The target is a helix-turn-helix transcriptional regulator from Burkholderiaceae.

Target sequence: MLSLSPTSSSSSAPDLAGANRHAARVPDRVSRAVERAVNFIDACFAEPISLSELAAVAELSISRFAVRFSAEIGVSPQQYVRLVRVRHAQRLLRRGMPPSIVAAEVGFFDQSHLCRHFKRVLGITPGEWLSTNG

Starting nanobody, numbered sequentially along the chain: QVQLVESGGGLVQAGGSLRLSCGASGTSSFIFEMGWYRQASGKQRELVASIFGFSRTDYADSVKGRFTISRDNAKNTVYLQMNSLKPEDTAVYYCKAETFRNGTLNGYWGQGTQVTVSS

Computed backbone of the complex, before any changes:
Amino acid sequence: MLSLSPTSSSSSAPDLAGANRHAARVPDRVSRAVERAVNFIDACFAEPISLSELAAVAELSISRFAVRFSAEIGVSPQQYVRLVRVRHAQRLLRRGMPPSIVAAEVGFFDQSHLCRHFKRVLGITPGEWLSTNG
Amino acid sequence: QVQLVESGGGLVQAGGSLRLSCGASGTSSFIFEMGWYRQASGKQRELVASIFGFSRTDYADSVKGRFTISRDNAKNTVYLQMNSLKPEDTAVYYCKAETFRNGTLNGYWGQGTQVTVSS
């Protein structure tokens, strides 16, 4: 797992704080390749999106894209798509749109598909979420 | 441990403008969504504007056309340009950031900045 431990990048007896404290810390921006993929997802999340399509947008091989996206974003590309869909679903549900219509609008196959992924991302069902947040 | 620092609040006359900013620090993780919420005295906190990813925005109906959210992705900083301010925009404005960590969404809030619009 290259992203978990920087053992090969320890060129000069680094300590726990050395590498992180000697440079001005600003939040790193996402690479151009991954940014293109994120922008594509943000524009097209309501439609089916394949991993090969995202890799092509990023101009990377599928394996390199998947690794780089996960390292930079912190979730897999498919998890990111689901997160975007669930977040948009929350907004539509709060406005009173029926769950079956919400599922179609945000790119889930049906209400059951929406409920499963909504629960996976948020820990509760859409109905439970609306009763406590709606 | 994500920390959010808001700035740019203050007192302004109706019709005026303010620009809020909120910088996120304390994480190298991607911040999935940043946004602004507000809470007027005696009311519940409500969404004002949010941006997810780099460019997808959402606005409360009451601020569309007057407020613009933007994000500096390199600095993990979100801005809210507030134009044509009205007394009903008076509230404490809170920055919110969301990350996906340990399999769940985690939300972090700033301390808030007061915006007061005098008529």
């Amino acid at each position: 797992m290259l992203s978990l431990s920087p053992t090969s990048s320890s060129s000069s007896a680094p300590d726990l704080a050395g590498a992180n404290r000697h440079a001005a810390r600003v939040p790193d921006r996402v690479s151009r390749a991954v940014e293109r993929a994120v922008n594509f997802i943000d524009a097209c999340f309501a439609e089916p999106i394949s991993l090969s399509e995202l890799a092509a947008v990023a101009e990377l091989s599928i394996s390199r894209f998947a690794v780089r996206f996960s390292a930079e974003i912190g979730v897999s590309p498919q998890q990111y798509v689901r997160l975007v869909r669930v977040r948009h679903a929350q907004r539509l549900l709060r406005r009173g749109m029926p769950p079956s219509i919400v599922a179609a609008e945000v790119g889930f196959f049906d209400q059951s598909h929406l409920c499963r992924h909504f629960k996976r991302v948020l820990g509760i069902t859409p109905g439970e979420w609306l009763s406590t947040n709606g | 441990q994500v920390q959010l620092v808001e700035s740019g609040g203050g007192l302004v006359q109706a019709g005026g403008s303010l620009r809020l900013s909120c910088g996120a620090s304390g994480t190298s993780s991607f911040i999935f969504e940043m946004g602004w919420y507000r809470q007027a005295s005696g009311k519940q906190r409500e969404l004002v504007a949010s941006i997810f990813g780099f460019s997808r925005t959402d606005y409360a109906d009451s601020v569309k056309g007057r407020f613009t959210i933007s994000r500096d992705n390199a600095k993990n900083t979100v801005y809210l340009q507030m134009n044509s301010l009205k007394p009903e925009d008076t509230a404490v404005y809170y920055c919110k950031a969301e990350t996906f960590r340990n399999g769940t969404l985690n939300g972090y809030w700033g301390q808030g900045t007061q915006v007061t619009v005098s008529s």

All structures and binding effects described here are computed predictions, and none has been measured.

## Candidate 1: position 33

With isoleucine in place of Glu33 in the nanobody's CDR1, the complex is likely looser than with the starting design, our first incumbent. The glutamate lies against the target's Arg87 and forms a salt bridge with it. Isoleucine still touches that arginine but offers no countercharge, and the pose shifts. The lost charge pair is the probable cause, and we keep Glu33.

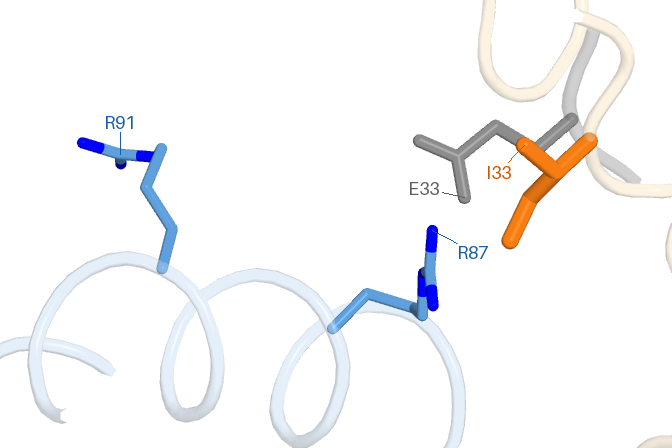
Isoleucine in place of Glu33 near the target's Arg87 and Arg91, with the old side chain gray, the new one orange and target residues blue. In every panel, a dashed line is a polar contact in that particular model; only those that persist from model to model count as bonds in the text.

## Candidate 2: position 105

In terms of predicted binding, arginine in place of Leu105 in CDR3 is a large step backward from the incumbent. The leucine rests on a hydrophobic patch formed by the target's Leu83 and Val121. The variant cannot be placed on the target reliably, so we have no new contacts to read. Presumably a positive charge is ill suited to this greasy spot near the target's Arg87. Leu105 stays.

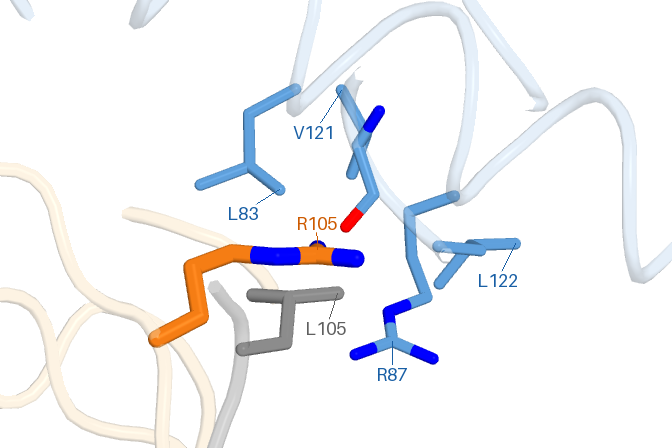
Arginine in place of Leu105, laid onto the earlier pose beside the target's Leu83, Arg87, Val121 and Leu122.

## Candidate 3: position 53

Methionine in place of Gly53 in CDR2 gives a predicted affinity similar to the incumbent's. Glycine only grazes the target's Asp42 and Tyr80, whereas methionine reaches Val38 and Tyr80 and packs against them. As the pose adjusts, the binder's Glu33 and Arg56 lose some packing, which may cancel the gain. There is evidently room for a side chain here, but we retain glycine.

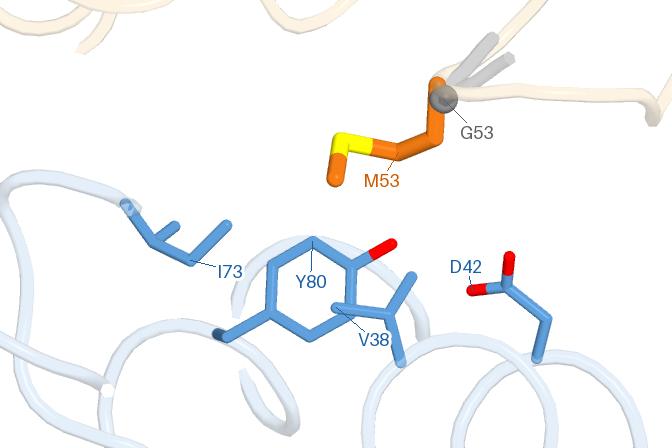
Methionine in place of Gly53, with the old binder laid onto the new pose, near the target's Val38, Asp42, Ile73 and Tyr80.

## Candidate 4: position 32

The complex with glycine in place of Phe32 in CDR1 is likely looser than the incumbent's. The phenyl ring covers the target's Tyr80 and Leu83, while glycine makes no lasting contact and the binder shifts. The ring seems to supply useful hydrophobic burial, and glycine may also make the loop floppier. We keep Phe32.

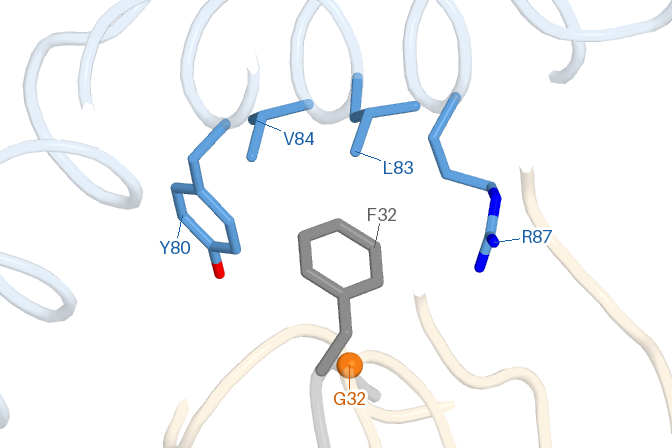
Glycine in place of Phe32, facing the target's Tyr80, Leu83, Val84 and Arg87.

## Candidate 5: position 53

For predicted binding, serine in place of Gly53 is an improvement over the incumbent. Where glycine hardly touched the target's Asp42 and Tyr80, serine hydrogen-bonds to both. The binder resettles: its Phe30 gains the target's Tyr80, its Phe52 trades Val84 for His88, and its Leu105 leaves Val121. Its framework Lys64 also comes near the target's Arg95, a pairing of like charges. Since methionine's bulk brought no net gain, the hydrogen bonds are the likely benefit. This candidate becomes the incumbent.

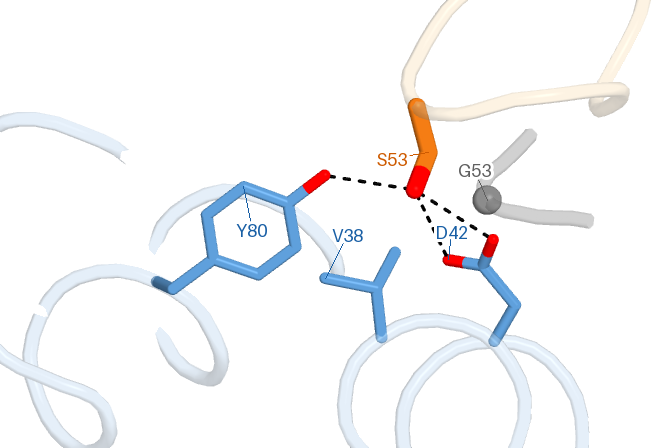
Serine in place of Gly53 beside the target's Val38, Asp42 and Tyr80.

## Candidate 6: position 30

Tyrosine in place of Phe30 in CDR1 leaves the predicted affinity about where the incumbent has it. Both rings pack against the target's Ile73 and Tyr80, and tyrosine adds contact with the target's Val30 and a hydrogen bond to Tyr80. A hydroxyl must give up water to make such a bond, which may explain the even result. Phe30 remains.

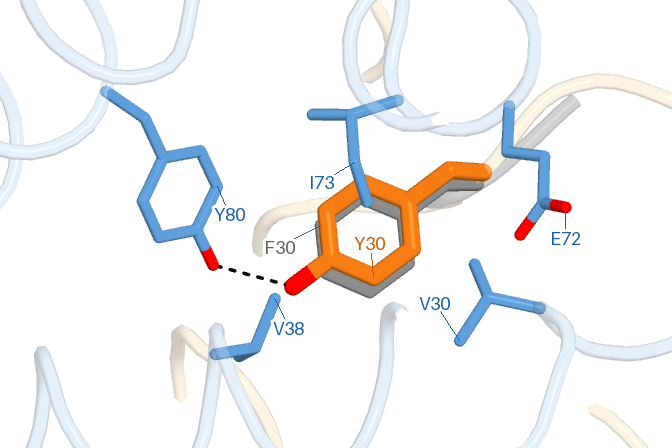
Tyrosine in place of Phe30 among the target's Val30, Val38, Glu72, Ile73 and Tyr80.

## Candidate 7: position 54

With alanine in place of Phe54 in CDR2, the complex is likely about as tight as the incumbent's. The ring's packing on the target's Glu35 and Val38 disappears, and the alanine backbone hydrogen-bonds to Asp42. Either the ring contributes little or the new bond compensates for it. The mutation is not carried forward.

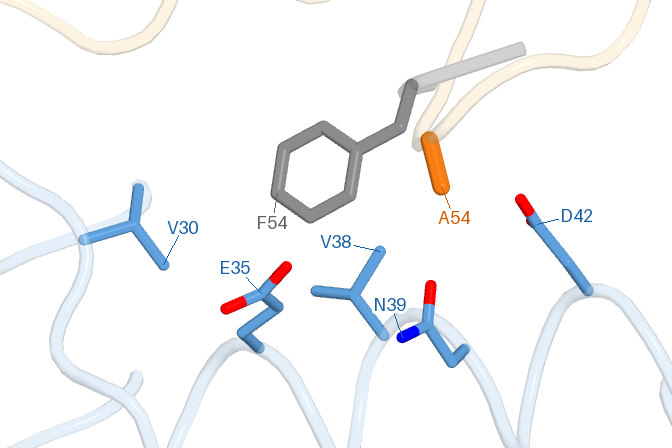
Alanine in place of Phe54 near the target's Glu35, Val38, Asn39 and Asp42.

## Candidate 8: position 30

As far as predicted binding goes, lysine in place of Phe30 is a severe setback relative to the incumbent. The ring sat on the target's Ile73 and Tyr80; lysine finds no stable partner, and the nanobody adopts a different pose altogether. Given that tyrosine is tolerated, this patch appears to favor an aromatic ring over a flexible, charged chain. We keep Phe30.

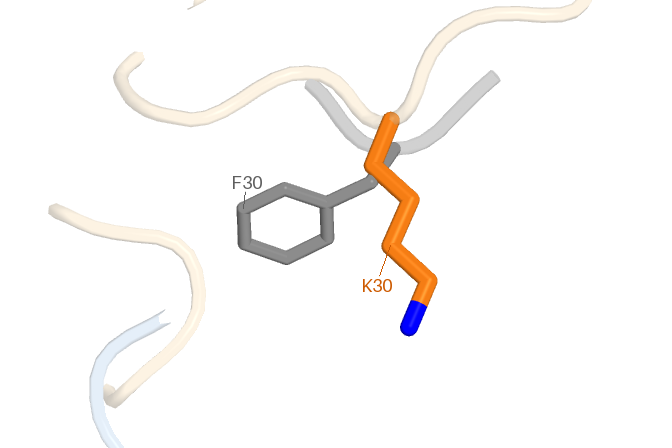
Lysine in place of Phe30, with the old binder laid onto the new pose and no target residue close enough to draw.

## Candidate 9: position 56

Glycine in place of Arg56 in CDR2 gives a higher predicted affinity than the incumbent's. The arginine leaned on the target's Asp42, and glycine has no persistent contact, so the gain seems indirect. In the shifted pose, the binder's Ser53 packs against the target's Tyr80, and the backbone of its Phe54 hydrogen-bonds to Asp42. Removing a long side chain may let the loop seat better, and it also takes a positive charge away from an arginine-rich face. This is the new incumbent.

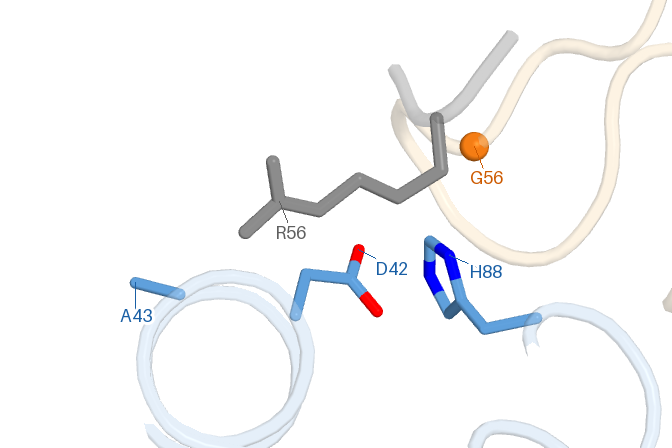
Glycine in place of Arg56 near the target's Asp42, Ala43 and His88.

## Candidate 10: position 58

The complex with asparagine in place of Asp58 in CDR2 is likely looser than the incumbent's. Aspartate packs against the target's Arg91 and forms a salt bridge with Arg94, while asparagine merely brushes them. The binder's Lys64 no longer sits near the target's Arg95, but any relief is insufficient. Aspartate and asparagine are almost the same shape, which points to the charge as what matters. Asp58 stays.

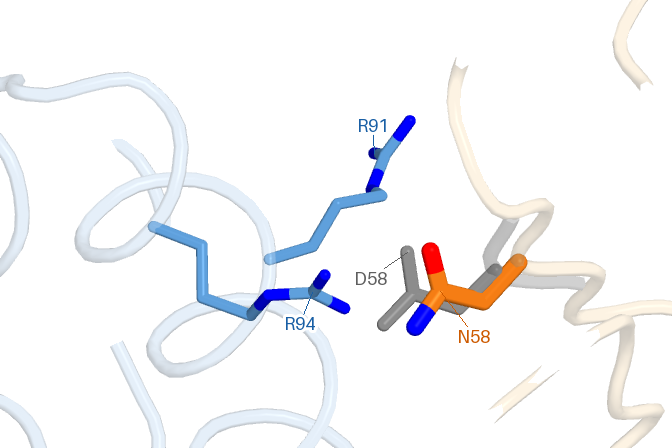
Asparagine in place of Asp58 beside the target's Arg91 and Arg94.

## Candidate 11: position 98

In predicted binding, tryptophan in place of Glu98 in CDR3 is a major step back from the incumbent. The salt bridge to the target's Arg87 gives way to simple packing. The pose moves, the binder's Asp58 switches from the target's Arg94 to Arg91, and the backbone bond from its Phe54 to Asp42 is lost. As at position 33, packing on Arg87 seems a poor substitute for pairing with its charge, and the bulky indole may add to the damage. We keep Glu98.

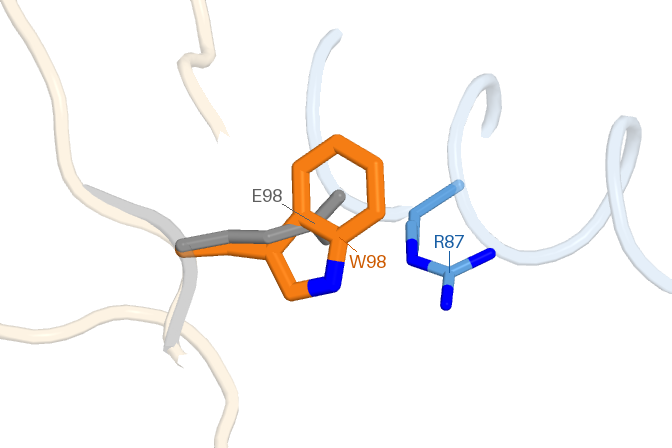
Tryptophan in place of Glu98 at the target's Arg87, with the old binder laid onto the new pose.

## Candidate 12: positions 30, 54 and 57

With tyrosine in place of Phe30, leucine in place of Phe54 and glutamine in place of Thr57, the predicted affinity is higher than the incumbent's. In CDR1, Tyr30 keeps the packing on the target's Val30, Ile73 and Tyr80 and adds a hydrogen bond to Tyr80. In CDR2, Leu54 gives up the target's Glu35 and Asn39 but retains Val38 and the backbone bond to Asp42. Gln57, like the threonine, scarcely reaches the target's Arg91. The binder's Ser55 also gains a backbone hydrogen bond to Asp42.

We cannot credit any one mutation, particularly as tyrosine alone made no difference in an earlier background. All three pass into the new incumbent.

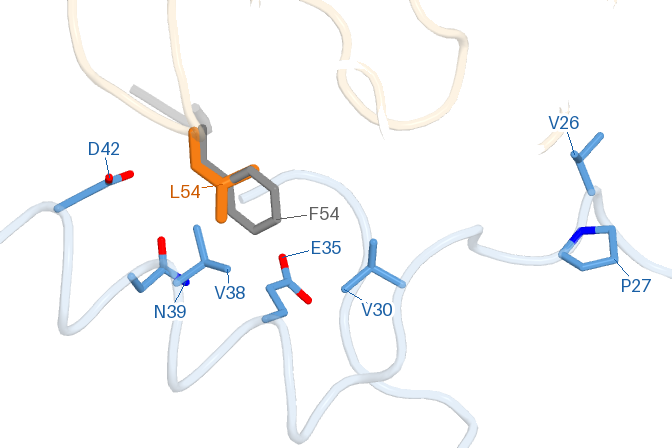
Leucine in place of Phe54 near the target's Val30, Glu35, Val38, Asn39 and Asp42.

## Candidate 13: position 54

The complex with methionine in place of Leu54 is likely no tighter or looser than the incumbent's. Methionine preserves the packing on the target's Val38 and the backbone bond to Asp42, and extends to Glu35. Together with the earlier alanine, this suggests that side-chain size matters little here. Leu54 remains.

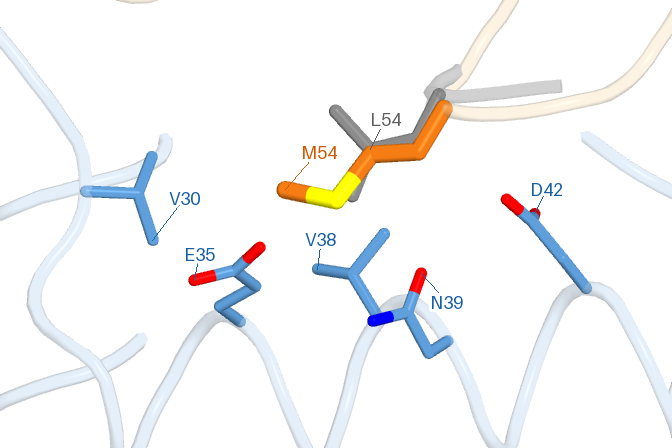
Methionine in place of Leu54 near the target's Glu35, Val38, Asn39 and Asp42.

## Candidate 14: position 55

In terms of predicted binding, glycine in place of Ser55 in CDR2 is a step down from the incumbent. Serine hydrogen-bonds to the target's Asp42 through both backbone and hydroxyl, whereas glycine makes only a glancing contact in a shifted pose. The serine probably helps hold the loop around that carboxylate, so we keep it.

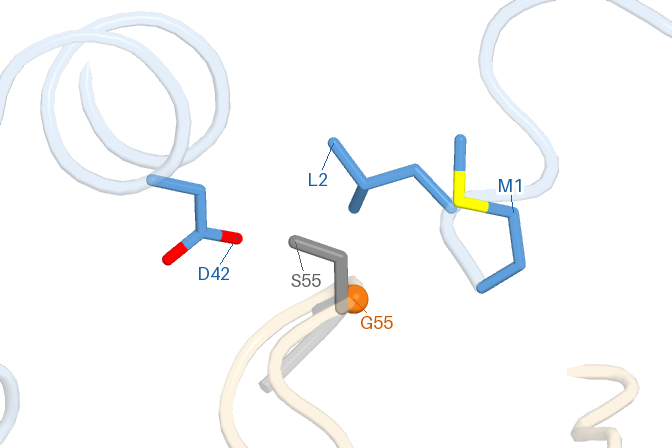
Glycine in place of Ser55, with the target's Met1, Leu2 and Asp42.

## Candidate 15: position 57

Leucine in place of Gln57 yields a predicted affinity close to the incumbent's. Neither side chain does more than skim the target's Arg91, which presumably explains why polar and nonpolar residues serve equally well. Gln57 stays.

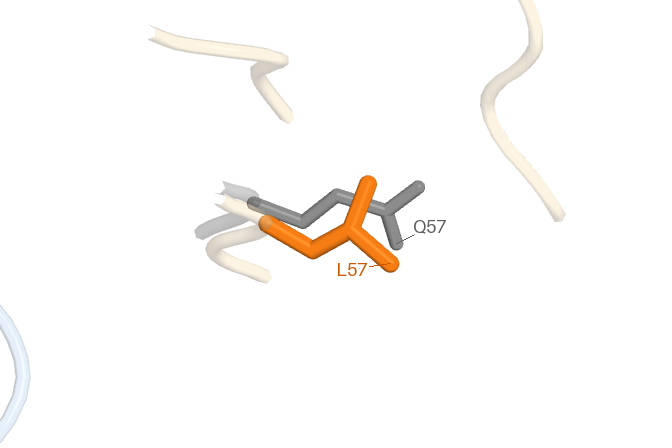
Leucine in place of Gln57, with no target residue near enough to draw.

## Candidate 16: position 52

With isoleucine in place of Phe52 in CDR2, the complex is likely looser than the incumbent's. Both residues pack against the target's Arg87 and His88, and isoleucine also reaches Arg91. The shifted binder even gains hydrogen bonds to Arg91, though its Asp58 trades Arg94 for Arg91 and its Phe100 loses Gly74. The contacts alone do not explain the decline; a flat ring may simply suit arginine and histidine better than a branched chain does. We retain Phe52.

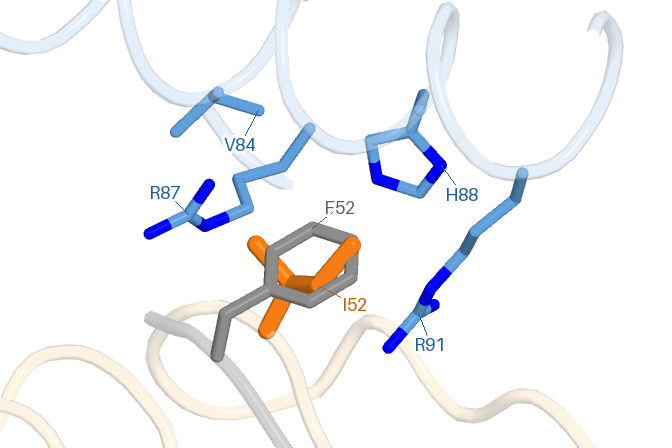
Isoleucine in place of Phe52 beside the target's Val84, Arg87, His88 and Arg91.

## Candidate 17: positions 28, 54 and 100

For predicted binding, threonine in place of Ser28, alanine in place of Leu54 and tyrosine in place of Phe100 together fall far behind the incumbent. In CDR1, Thr28 loses the serine's faint touch on the target's Arg29. Ala54 loses both Val38 and the backbone bond to Asp42. In CDR3, Phe100 nestled among the target's Ile73, Gly74, Val75, Tyr80 and Leu83, but tyrosine keeps only Val75 and Leu83. The binder's Ser53 also loses its hydrogen bonds to Asp42 and Tyr80.

A hydroxyl in that largely nonpolar pocket is a plausible culprit, since alanine at 54 was tolerated earlier, but the background has changed and the effects cannot be separated. None of these mutations is kept.

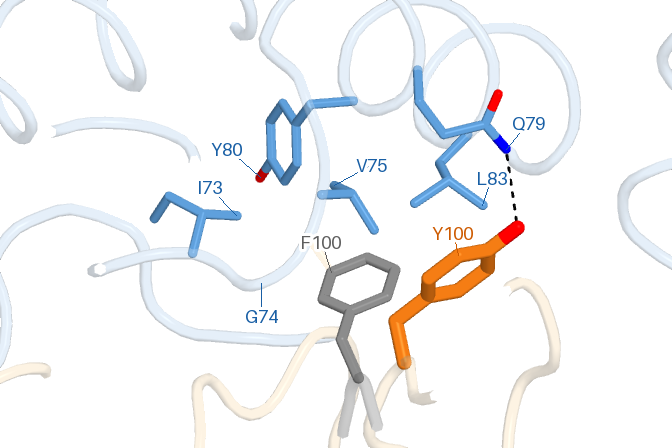
Tyrosine in place of Phe100 among the target's Ile73, Gly74, Val75, Gln79, Tyr80 and Leu83.

## What the predictions favor

The best design is candidate 12, which carries Tyr30, Ser53, Leu54, Gly56 and Gln57. Its interface is modelled with confidence, and it is predicted to bind far better than the starting nanobody.

Final sequence: QVQLVESGGGLVQAGGSLRLSCGASGTSSYIFEMGWYRQASGKQRELVASIFSLSGQDYADSVKGRFTISRDNAKNTVYLQMNSLKPEDTAVYYCKAETFRNGTLNGYWGQGTQVTVSS

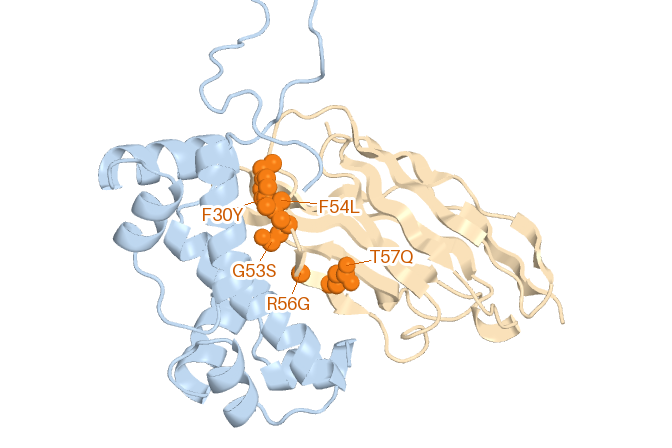
The final complex, with the target pale blue, the binder pale orange and the side chains that differ from the start as orange spheres.

On the target's hydrophobic patch around Ile73, Val75, Tyr80 and Leu83, the predictions favor aromatic rings at binder positions 30 and 32 and leucine at 105. Phenylalanine is the safer choice at 100, although it was never changed alone. Along the target's basic helix, they favor the binder's Glu33 and Glu98 for Arg87, Asp58 for Arg91 and Arg94, and the ring of Phe52 against Arg87 and His88. Around the target's Asp42, they favor small hydrogen-bonding residues in CDR2, namely serines at 53 and 55, followed by glycine at 56. Binder positions 54 and 57 are more forgiving.

The changes to avoid are putting positive charges on the hydrophobic patch, stripping away the rings or the Ser55 hydroxyl, and neutralizing the acids that face the target's arginines, even when the replacement still packs against them.